# Fitting a minibinder to the strands of an I36 peptidase inhibitor

The surface covered by this 63-residue minibinder was a patch of short strands and loops, rich in aromatic side chains and prolines, with an arginine nearby. It belonged to the target, a protein of peptidase inhibitor family I36 from Actinomycetes. All structures and effects described here were computed predictions, and none was confirmed by experiment.

Target sequence: MQRRLTNLRARLPQALLLAMLGLLTSTGIASATTAPPAPDCQKGEFCVWGEESYGGAVRKFDLRTSNPEECIPLPEGFNGHSFVNRLSRDVTIYQSEECTTEGDFITYPGGGTYVPQGPFVIRALKIWD

Starting binder: QPYILYDDGKRILFAIVDGDMLTVYEFDGKTVTPFIELPPDAELPDVYDEDGIRVIKRQKIKQ

Here is the predicted structure of the unmutated complex.
């Protein structure tokens, strides 16, 4: 049954129920008031997540296991979408898994930089000295 | 010419585009230091600091 919406002017009490019908896409979207989870990234780490807002699988990097100024590809199939730089070094994130500048890249400072929505899919990183 | 991104009276973050790069600088009241570096046409992402303050809001700088 296809109703013309212009004819529904008189049935306001039923409009509360018809909000579910007239706009099946107008779910009563309440803005979420729940804060996103705090990121689990320790001082001295660079952390990148497979989902936005620090969700999904995480990969963590530090200067004990990573050489500065060397391209660090993320594991095959891991696409970075959010990250935190708690190193004391700048970190460049790359769309290129080879850290080339033909794709997108951005350098973020150390000392606690929190990016819940990365500007592009991250495939590699470089830690600067 | 600098494009102001954040100013709370103690810190100012501002962007300069030079044709090869978009660089965000921080001024802390005494010293200007680089903050982030992007391609010149990049959209700036949301960036938060250790105190939870959004120091860069997502936007594209008009040139």
């Amino acid at each position: 049954m296809q109703r013309r919406l212009t004819n529904l002017r008189a049935r306001l009490p039923q409009a509360l129920l018809l909000a579910m019908l007239g706009l099946l896409t107008s779910t009563g979207i309440a803005s979420a008031t729940t804060a996103p989870p705090a990121p689990d990234c320790q001082k001295g780490e660079f952390c990148v997540w497979g989902e936005e807002s620090y969700g999904g699988a995480v990969r963590k990097f530090d200067l004990r296991t990573s050489n500065p100024e060397e391209c660090i590809p993320l594991p095959e199939g891991f696409n970075g979408h959010s990250f935190v730089n708690r190193l004391s070094r700048d970190v460049t994130i790359y769309q290129s898994e080879e850290c080339t500048t033909e794709g997108d890249f951005i350098t973020y400072p150390g000392g606690g930089t929190y990016v819940p929505q990365g500007p592009f899919v991250i495939r590699a990183l470089k830690i600067w000295d | 010419q600098p494009y102001i991104l954040y100013d709370d009276g103690k810190r100012i973050l501002f962007a300069i585009v030079d044709g090869d790069m978009l660089t965000v600088y921080e001024f802390d009241g005494k010293t200007v230091t680089p903050f982030i570096e992007l391609p010149p046409d990049a959209e700036l992402p949301d960036v938060y600091d250790e105190d939870g303050i959004r120091v860069i809001k997502r936007q594209k700088i008009k040139q």

In the starting model, the binder's fourth strand laid Phe35, Ile36 and Leu38 against the target's Pro109, Tyr108 and Ile106, respectively. A binder loop carrying Val47, Tyr48 and Glu50 covered the target from Gly112 to Pro116 and reached its Arg86. Each candidate below was compared with the template, meaning the best design up to that point.

## The loop contacts and their surroundings

The first candidate changed the binder's Arg58 to Ser and was expected to leave affinity about the same. From its loop, the arginine had hydrogen-bonded to the target's Gln117, whereas serine found no lasting partner. That bond apparently added little, as often happens where water competes for polar groups. The template kept arginine.

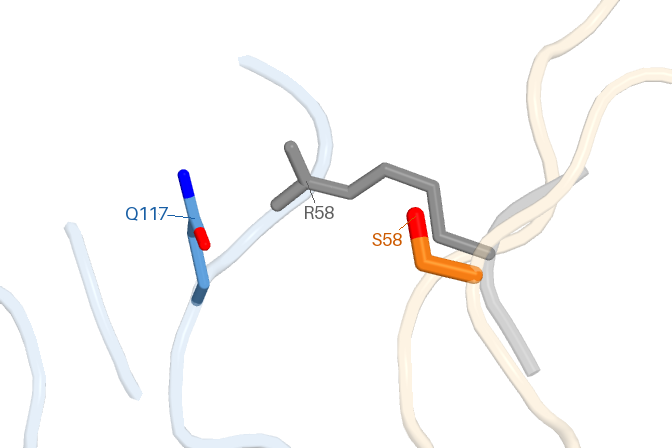
Arg58 to Ser beside target Gln117, with the old side chain in gray, the new one in orange and the target residue in blue. Only one of the repeated predictions is pictured each time, with dashes for its possible hydrogen bonds; some don't hold up in repeat predictions, and the text doesn't count them.

Mutating the binder's Asp49 to Ile was expected to reduce affinity sharply. This loop aspartate had only grazed the target's Gly112 and Tyr114, yet with isoleucine the binder could not be placed reliably. Aspartate may have helped shape the loop for its neighbors, and it was retained.

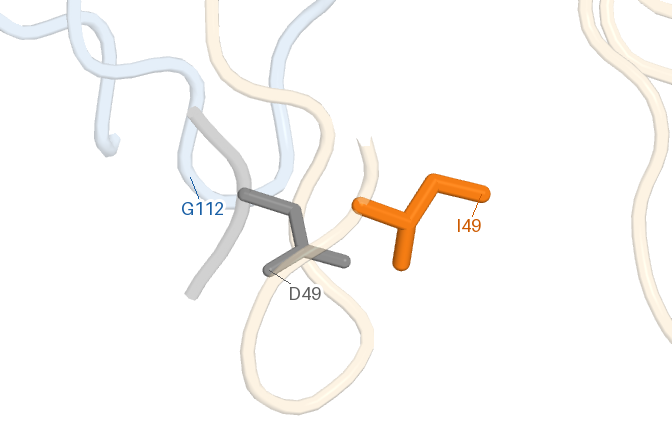
Asp49 to Ile near target Gly112, with the variant laid onto the template's pose.

With Pro40 to Ala, just past the binder's fourth strand, a large gain in affinity was predicted. Neither residue held a steady contact, but elsewhere the binder's Met21 now met target Phe105, and its Pro45 met target Val115. Removing the rigid proline ring perhaps let the loop settle closer to these hydrophobic groups. This candidate became the template.

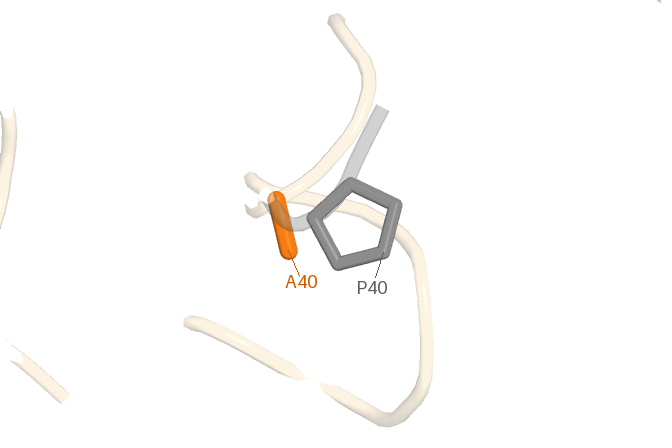
Pro40 to Ala, with no target residue close enough to be drawn.

Changing Tyr3 to Glu in the binder's first strand was expected to enhance affinity, and the mutation was carried forward. Neither the aromatic ring nor the acidic group replacing it engaged the target consistently, so the contacts did not explain the gain.

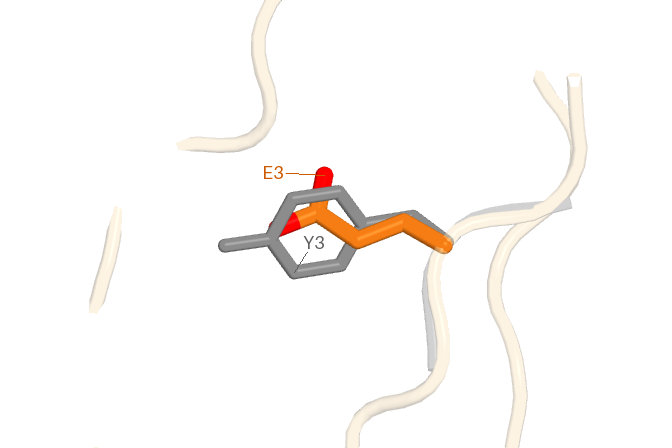
Tyr3 to Glu, with the old binder laid onto the new pose and no target residue near enough to draw.

## Along and beyond the fourth strand

A steep fall in affinity was predicted for Pro34 to Val, in the binder's fourth strand. Proline had no stable contact with the target, and the valine variant had no dependable pose. Proline restricts the backbone, so its contribution may have been to the strand's shape. It stayed in the template.

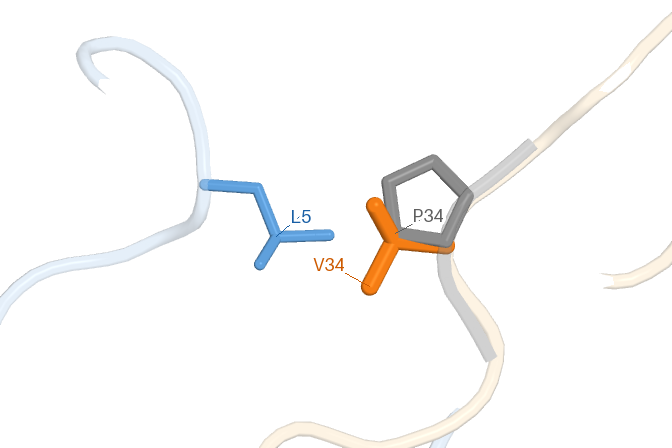
Pro34 to Val near target Leu5, with the variant overlaid on the template's pose.

Shortening the binder's Ile36 to Val was expected to reduce affinity greatly. Isoleucine had rested against the target's Tyr108, and with one carbon fewer the binder's placement became uncertain. The longer side chain, which was kept, probably supplied the reach needed to meet that ring.

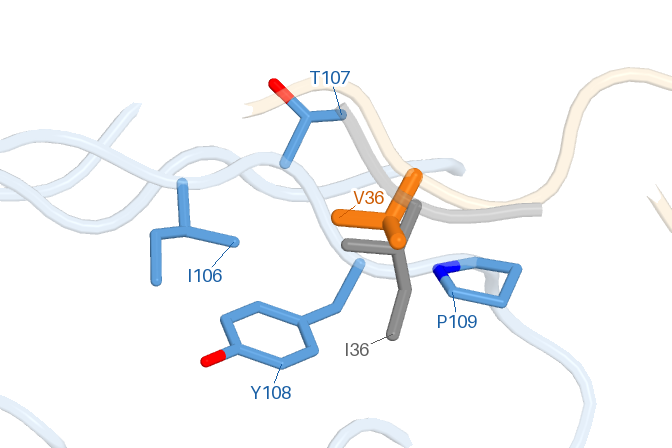
Ile36 to Val, laid onto the template's pose, beside target Ile106, Thr107, Tyr108 and Pro109.

The next candidate, Pro39 to Ile, had much lower predicted affinity and was set aside. This binder proline had leaned on the target's Phe105, while isoleucine yielded no convincing complex. Proline rings sit well against aromatic faces, and the mutation may have cost both that fit and a useful backbone constraint.

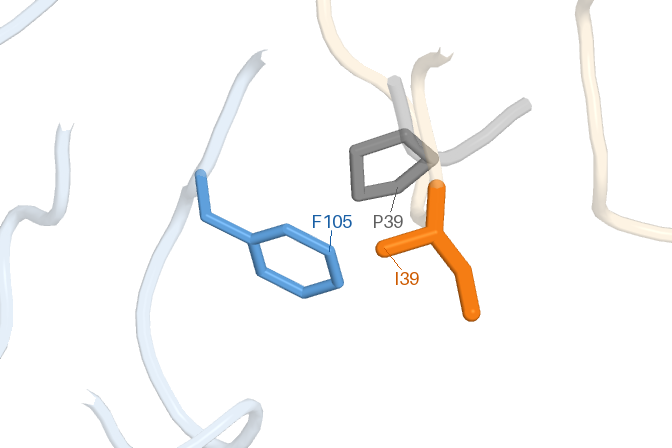
Pro39 to Ile next to target Phe105.

Swapping the binder's Leu38 to Ile was expected to reduce affinity, so leucine remained. Both isomers touched the target's Ile106, but the binder shifted. Isoleucine branches closer to the backbone, and bulk there may have been hard to accommodate between the strands.

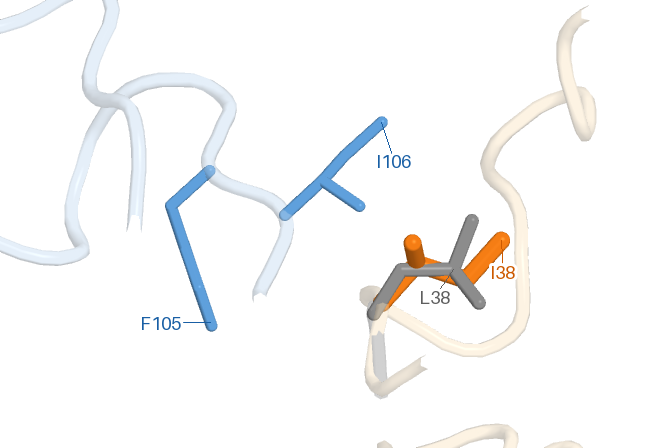
Leu38 to Ile facing target Phe105 and Ile106.

In the binder loop that followed, Ala42 to Val brought a large predicted loss of affinity and was not kept. Alanine had made no persistent contact, whereas valine reached the target's Tyr114 and the pose moved. The added contact seemingly came at the expense of the wider fit.

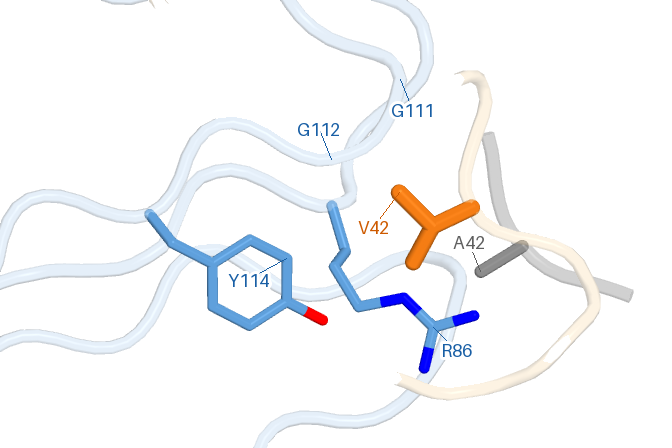
Ala42 to Val near target Arg86, Gly111, Gly112 and Tyr114, with the old binder laid onto the new pose.

## The margins of the interface

Predicted affinity held roughly steady when the binder's Ile53 was mutated to Thr. Neither the hydrophobic residue nor its smaller, polar replacement kept in touch with the target from this loop position, and the template was unchanged.

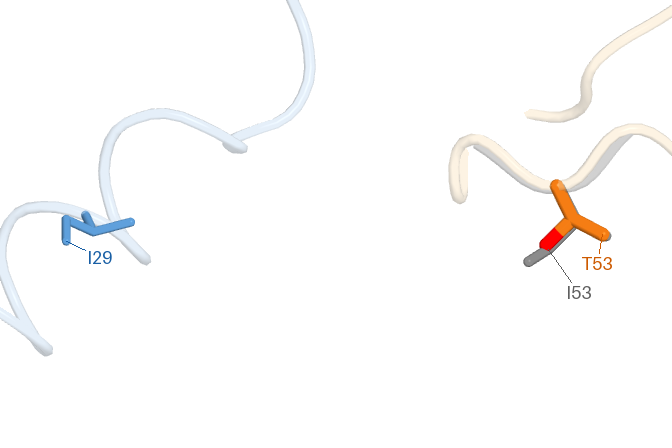
Ile53 to Thr, shown with target Ile29.

Asp18 to Glu, in the binder's second strand, was expected to make little difference to affinity. The mutation preserved the negative charge and added a carbon, but neither length gave a lasting target contact. Aspartate stayed.

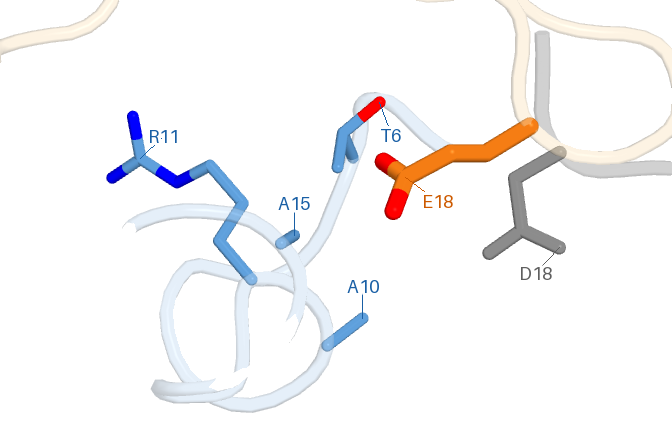
Asp18 to Glu, shown with target Thr6, Ala10, Arg11 and Ala15.

The candidate carrying Ile4 to Tyr in the binder's first strand was expected to lose a great deal of affinity and was dropped. Isoleucine had no regular partner on the target, yet tyrosine left the pose unresolved. The larger ring might have disturbed the binder's own fold, though the contacts offered no explanation.

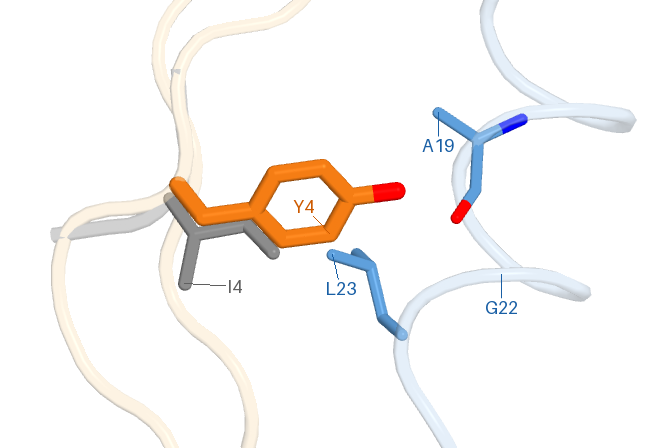
Ile4 to Tyr, laid onto the template's pose, near target Ala19, Gly22 and Leu23.

Back in the binder's fourth strand, Pro34 to Ile was expected to reduce affinity severely. Neither residue held on to the target, but the binder moved and its Met21 lost contact with target Phe105. Valine and isoleucine both normally suit strands, so their shared result suggested a need for proline's particular geometry. Proline was again retained.

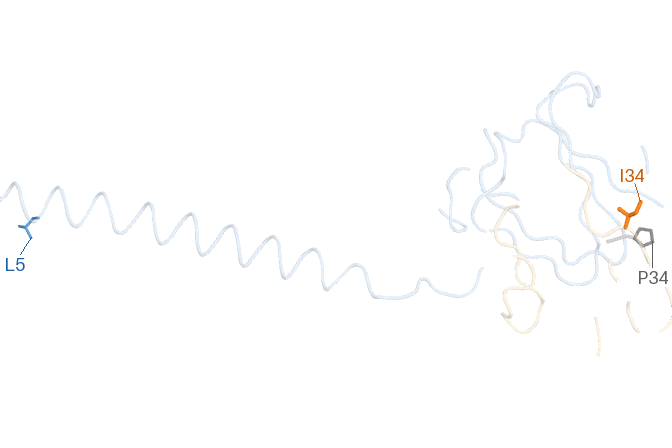
Pro34 to Ile, shown with target Leu5.

Mutating Phe27 to Tyr in the binder's third strand left expected affinity essentially level. With or without the hydroxyl, the ring formed no sustained contact with the target, and the template kept phenylalanine.

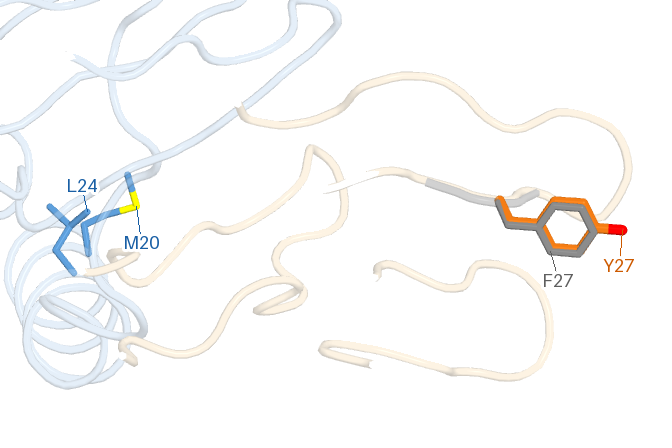
Phe27 to Tyr, shown with target Met20 and Leu24.

## The backbone hydrogen bonds and their neighbors

For the binder's Glu37 to Asn, the prediction was a large reduction in affinity. Both residues made a backbone-to-backbone hydrogen bond with the target's Thr107, so that bond could not explain the loss or the accompanying shift in pose. The missing charge or asparagine's weaker preference for strands may have mattered. Glutamate remained.

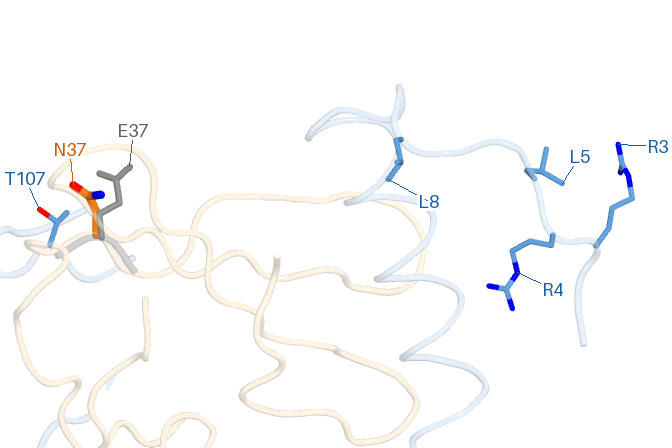
Glu37 to Asn with target Thr107, Arg3, Arg4, Leu5 and Leu8.

Changing the binder's Tyr48 to Phe was expected to reduce affinity substantially. In the template, this loop tyrosine lay against the target's Ala35, Pro36 and Pro116, and its backbone hydrogen-bonded to that of target Tyr114. Phenylalanine gave no trustworthy pose. The hydroxyl therefore seemed important, although no specific partner for it was evident, and tyrosine was kept.

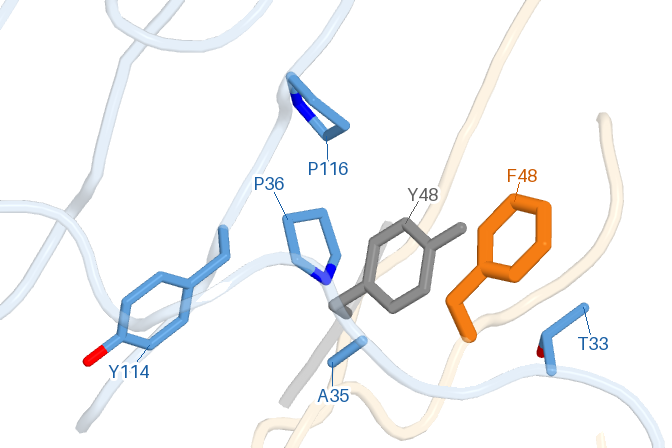
Tyr48 to Phe, laid onto the template's pose, among target Thr33, Ala35, Pro36, Tyr114 and Pro116.

Trimming the binder's Leu38 to Ala was expected to enhance affinity, and this candidate became the template. Alanine's lone methyl group still touched the target's Ile106, as leucine had. Taken with the isoleucine result, this suggested a tight spot where a small side chain let the strands sit together more comfortably.

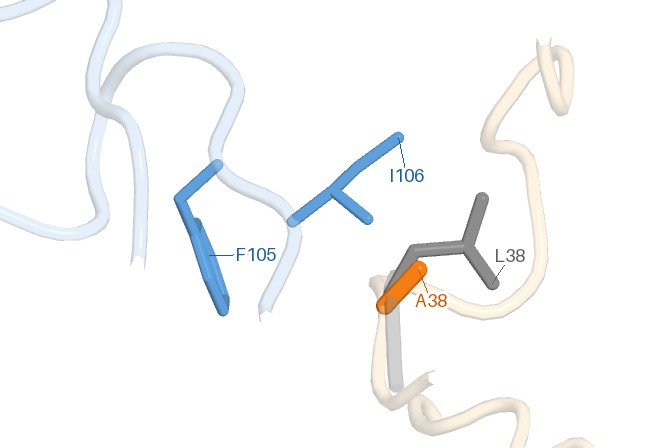
Leu38 to Ala facing target Phe105 and Ile106.

Gly52 to Phe, in a binder loop, was expected to reduce affinity heavily and was not adopted. Glycine had no steady hold on the target, and with phenylalanine the binder had no well-defined position. The loop may have needed glycine's flexibility or lacked room for a ring.

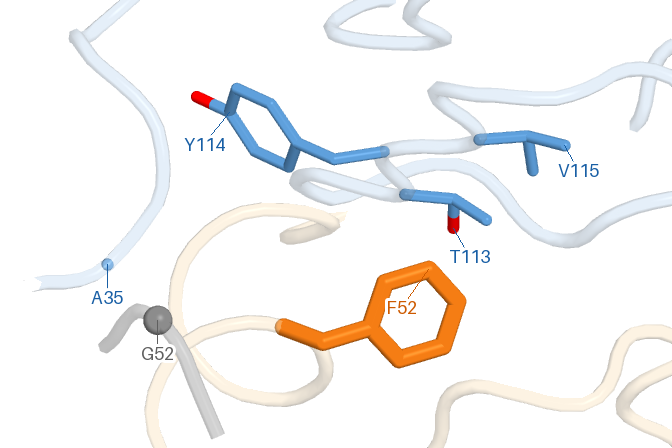
Gly52 to Phe, laid onto the template's pose, near target Ala35, Thr113, Tyr114 and Val115.

## The whole interface

The best design combined Pro40 to Ala, Tyr3 to Glu and Leu38 to Ala. Its interface was modelled with confidence, and its predicted affinity was far above that of the starting binder.

Final binder: QPEILYDDGKRILFAIVDGDMLTVYEFDGKTVTPFIEAPADAELPDVYDEDGIRVIKRQKIKQ

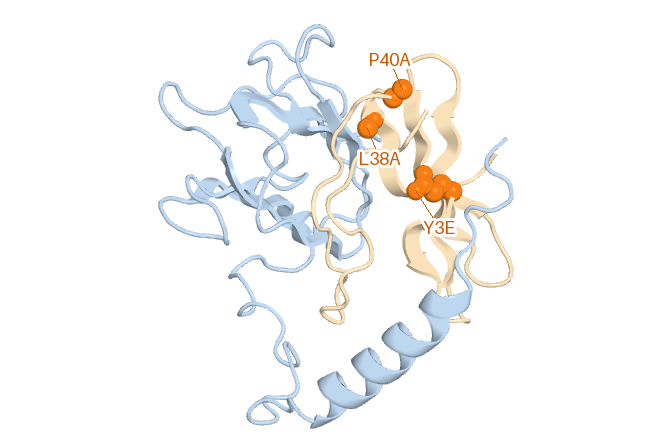
The final complex, with the target in pale blue, the binder in pale orange and the side chains that differ from the start as orange spheres.

Against this target, the predictions favored a closely fitted, largely hydrophobic strand. The binder's Phe35 covered target Pro109, its full-length Ile36 reached target Tyr108, and its small Ala38 met target Ile106. Between them, binder Glu37 paired with the backbone of target Thr107, while binder Pro39 and Met21 shared the target's Phe105.

A loop carried the rest of the interface. Binder Pro45 nestled among target Tyr108, Val115 and Pro119, and binder Val47 added nonpolar contact with the same valine. Binder Tyr48, preferred with its hydroxyl, lay on target Pro116 and bonded to the backbone of target Tyr114. The binder's acidic Glu50 formed a salt bridge with target Arg86 and a hydrogen bond with target Tyr114. Binder positions 21, 35, 45, 47 and 50 were never varied, so their roles rested on modelled contacts alone.

Elsewhere in the binder, the predictions favored glutamate at 3, proline at 34, alanine at 40 and 42, and aspartate at 49. They argued against the aromatic replacements at 4 and 52, against shortening Ile36 or Glu37, and against side chains that branch next to the backbone at 34, 38, 39, 42 and 49.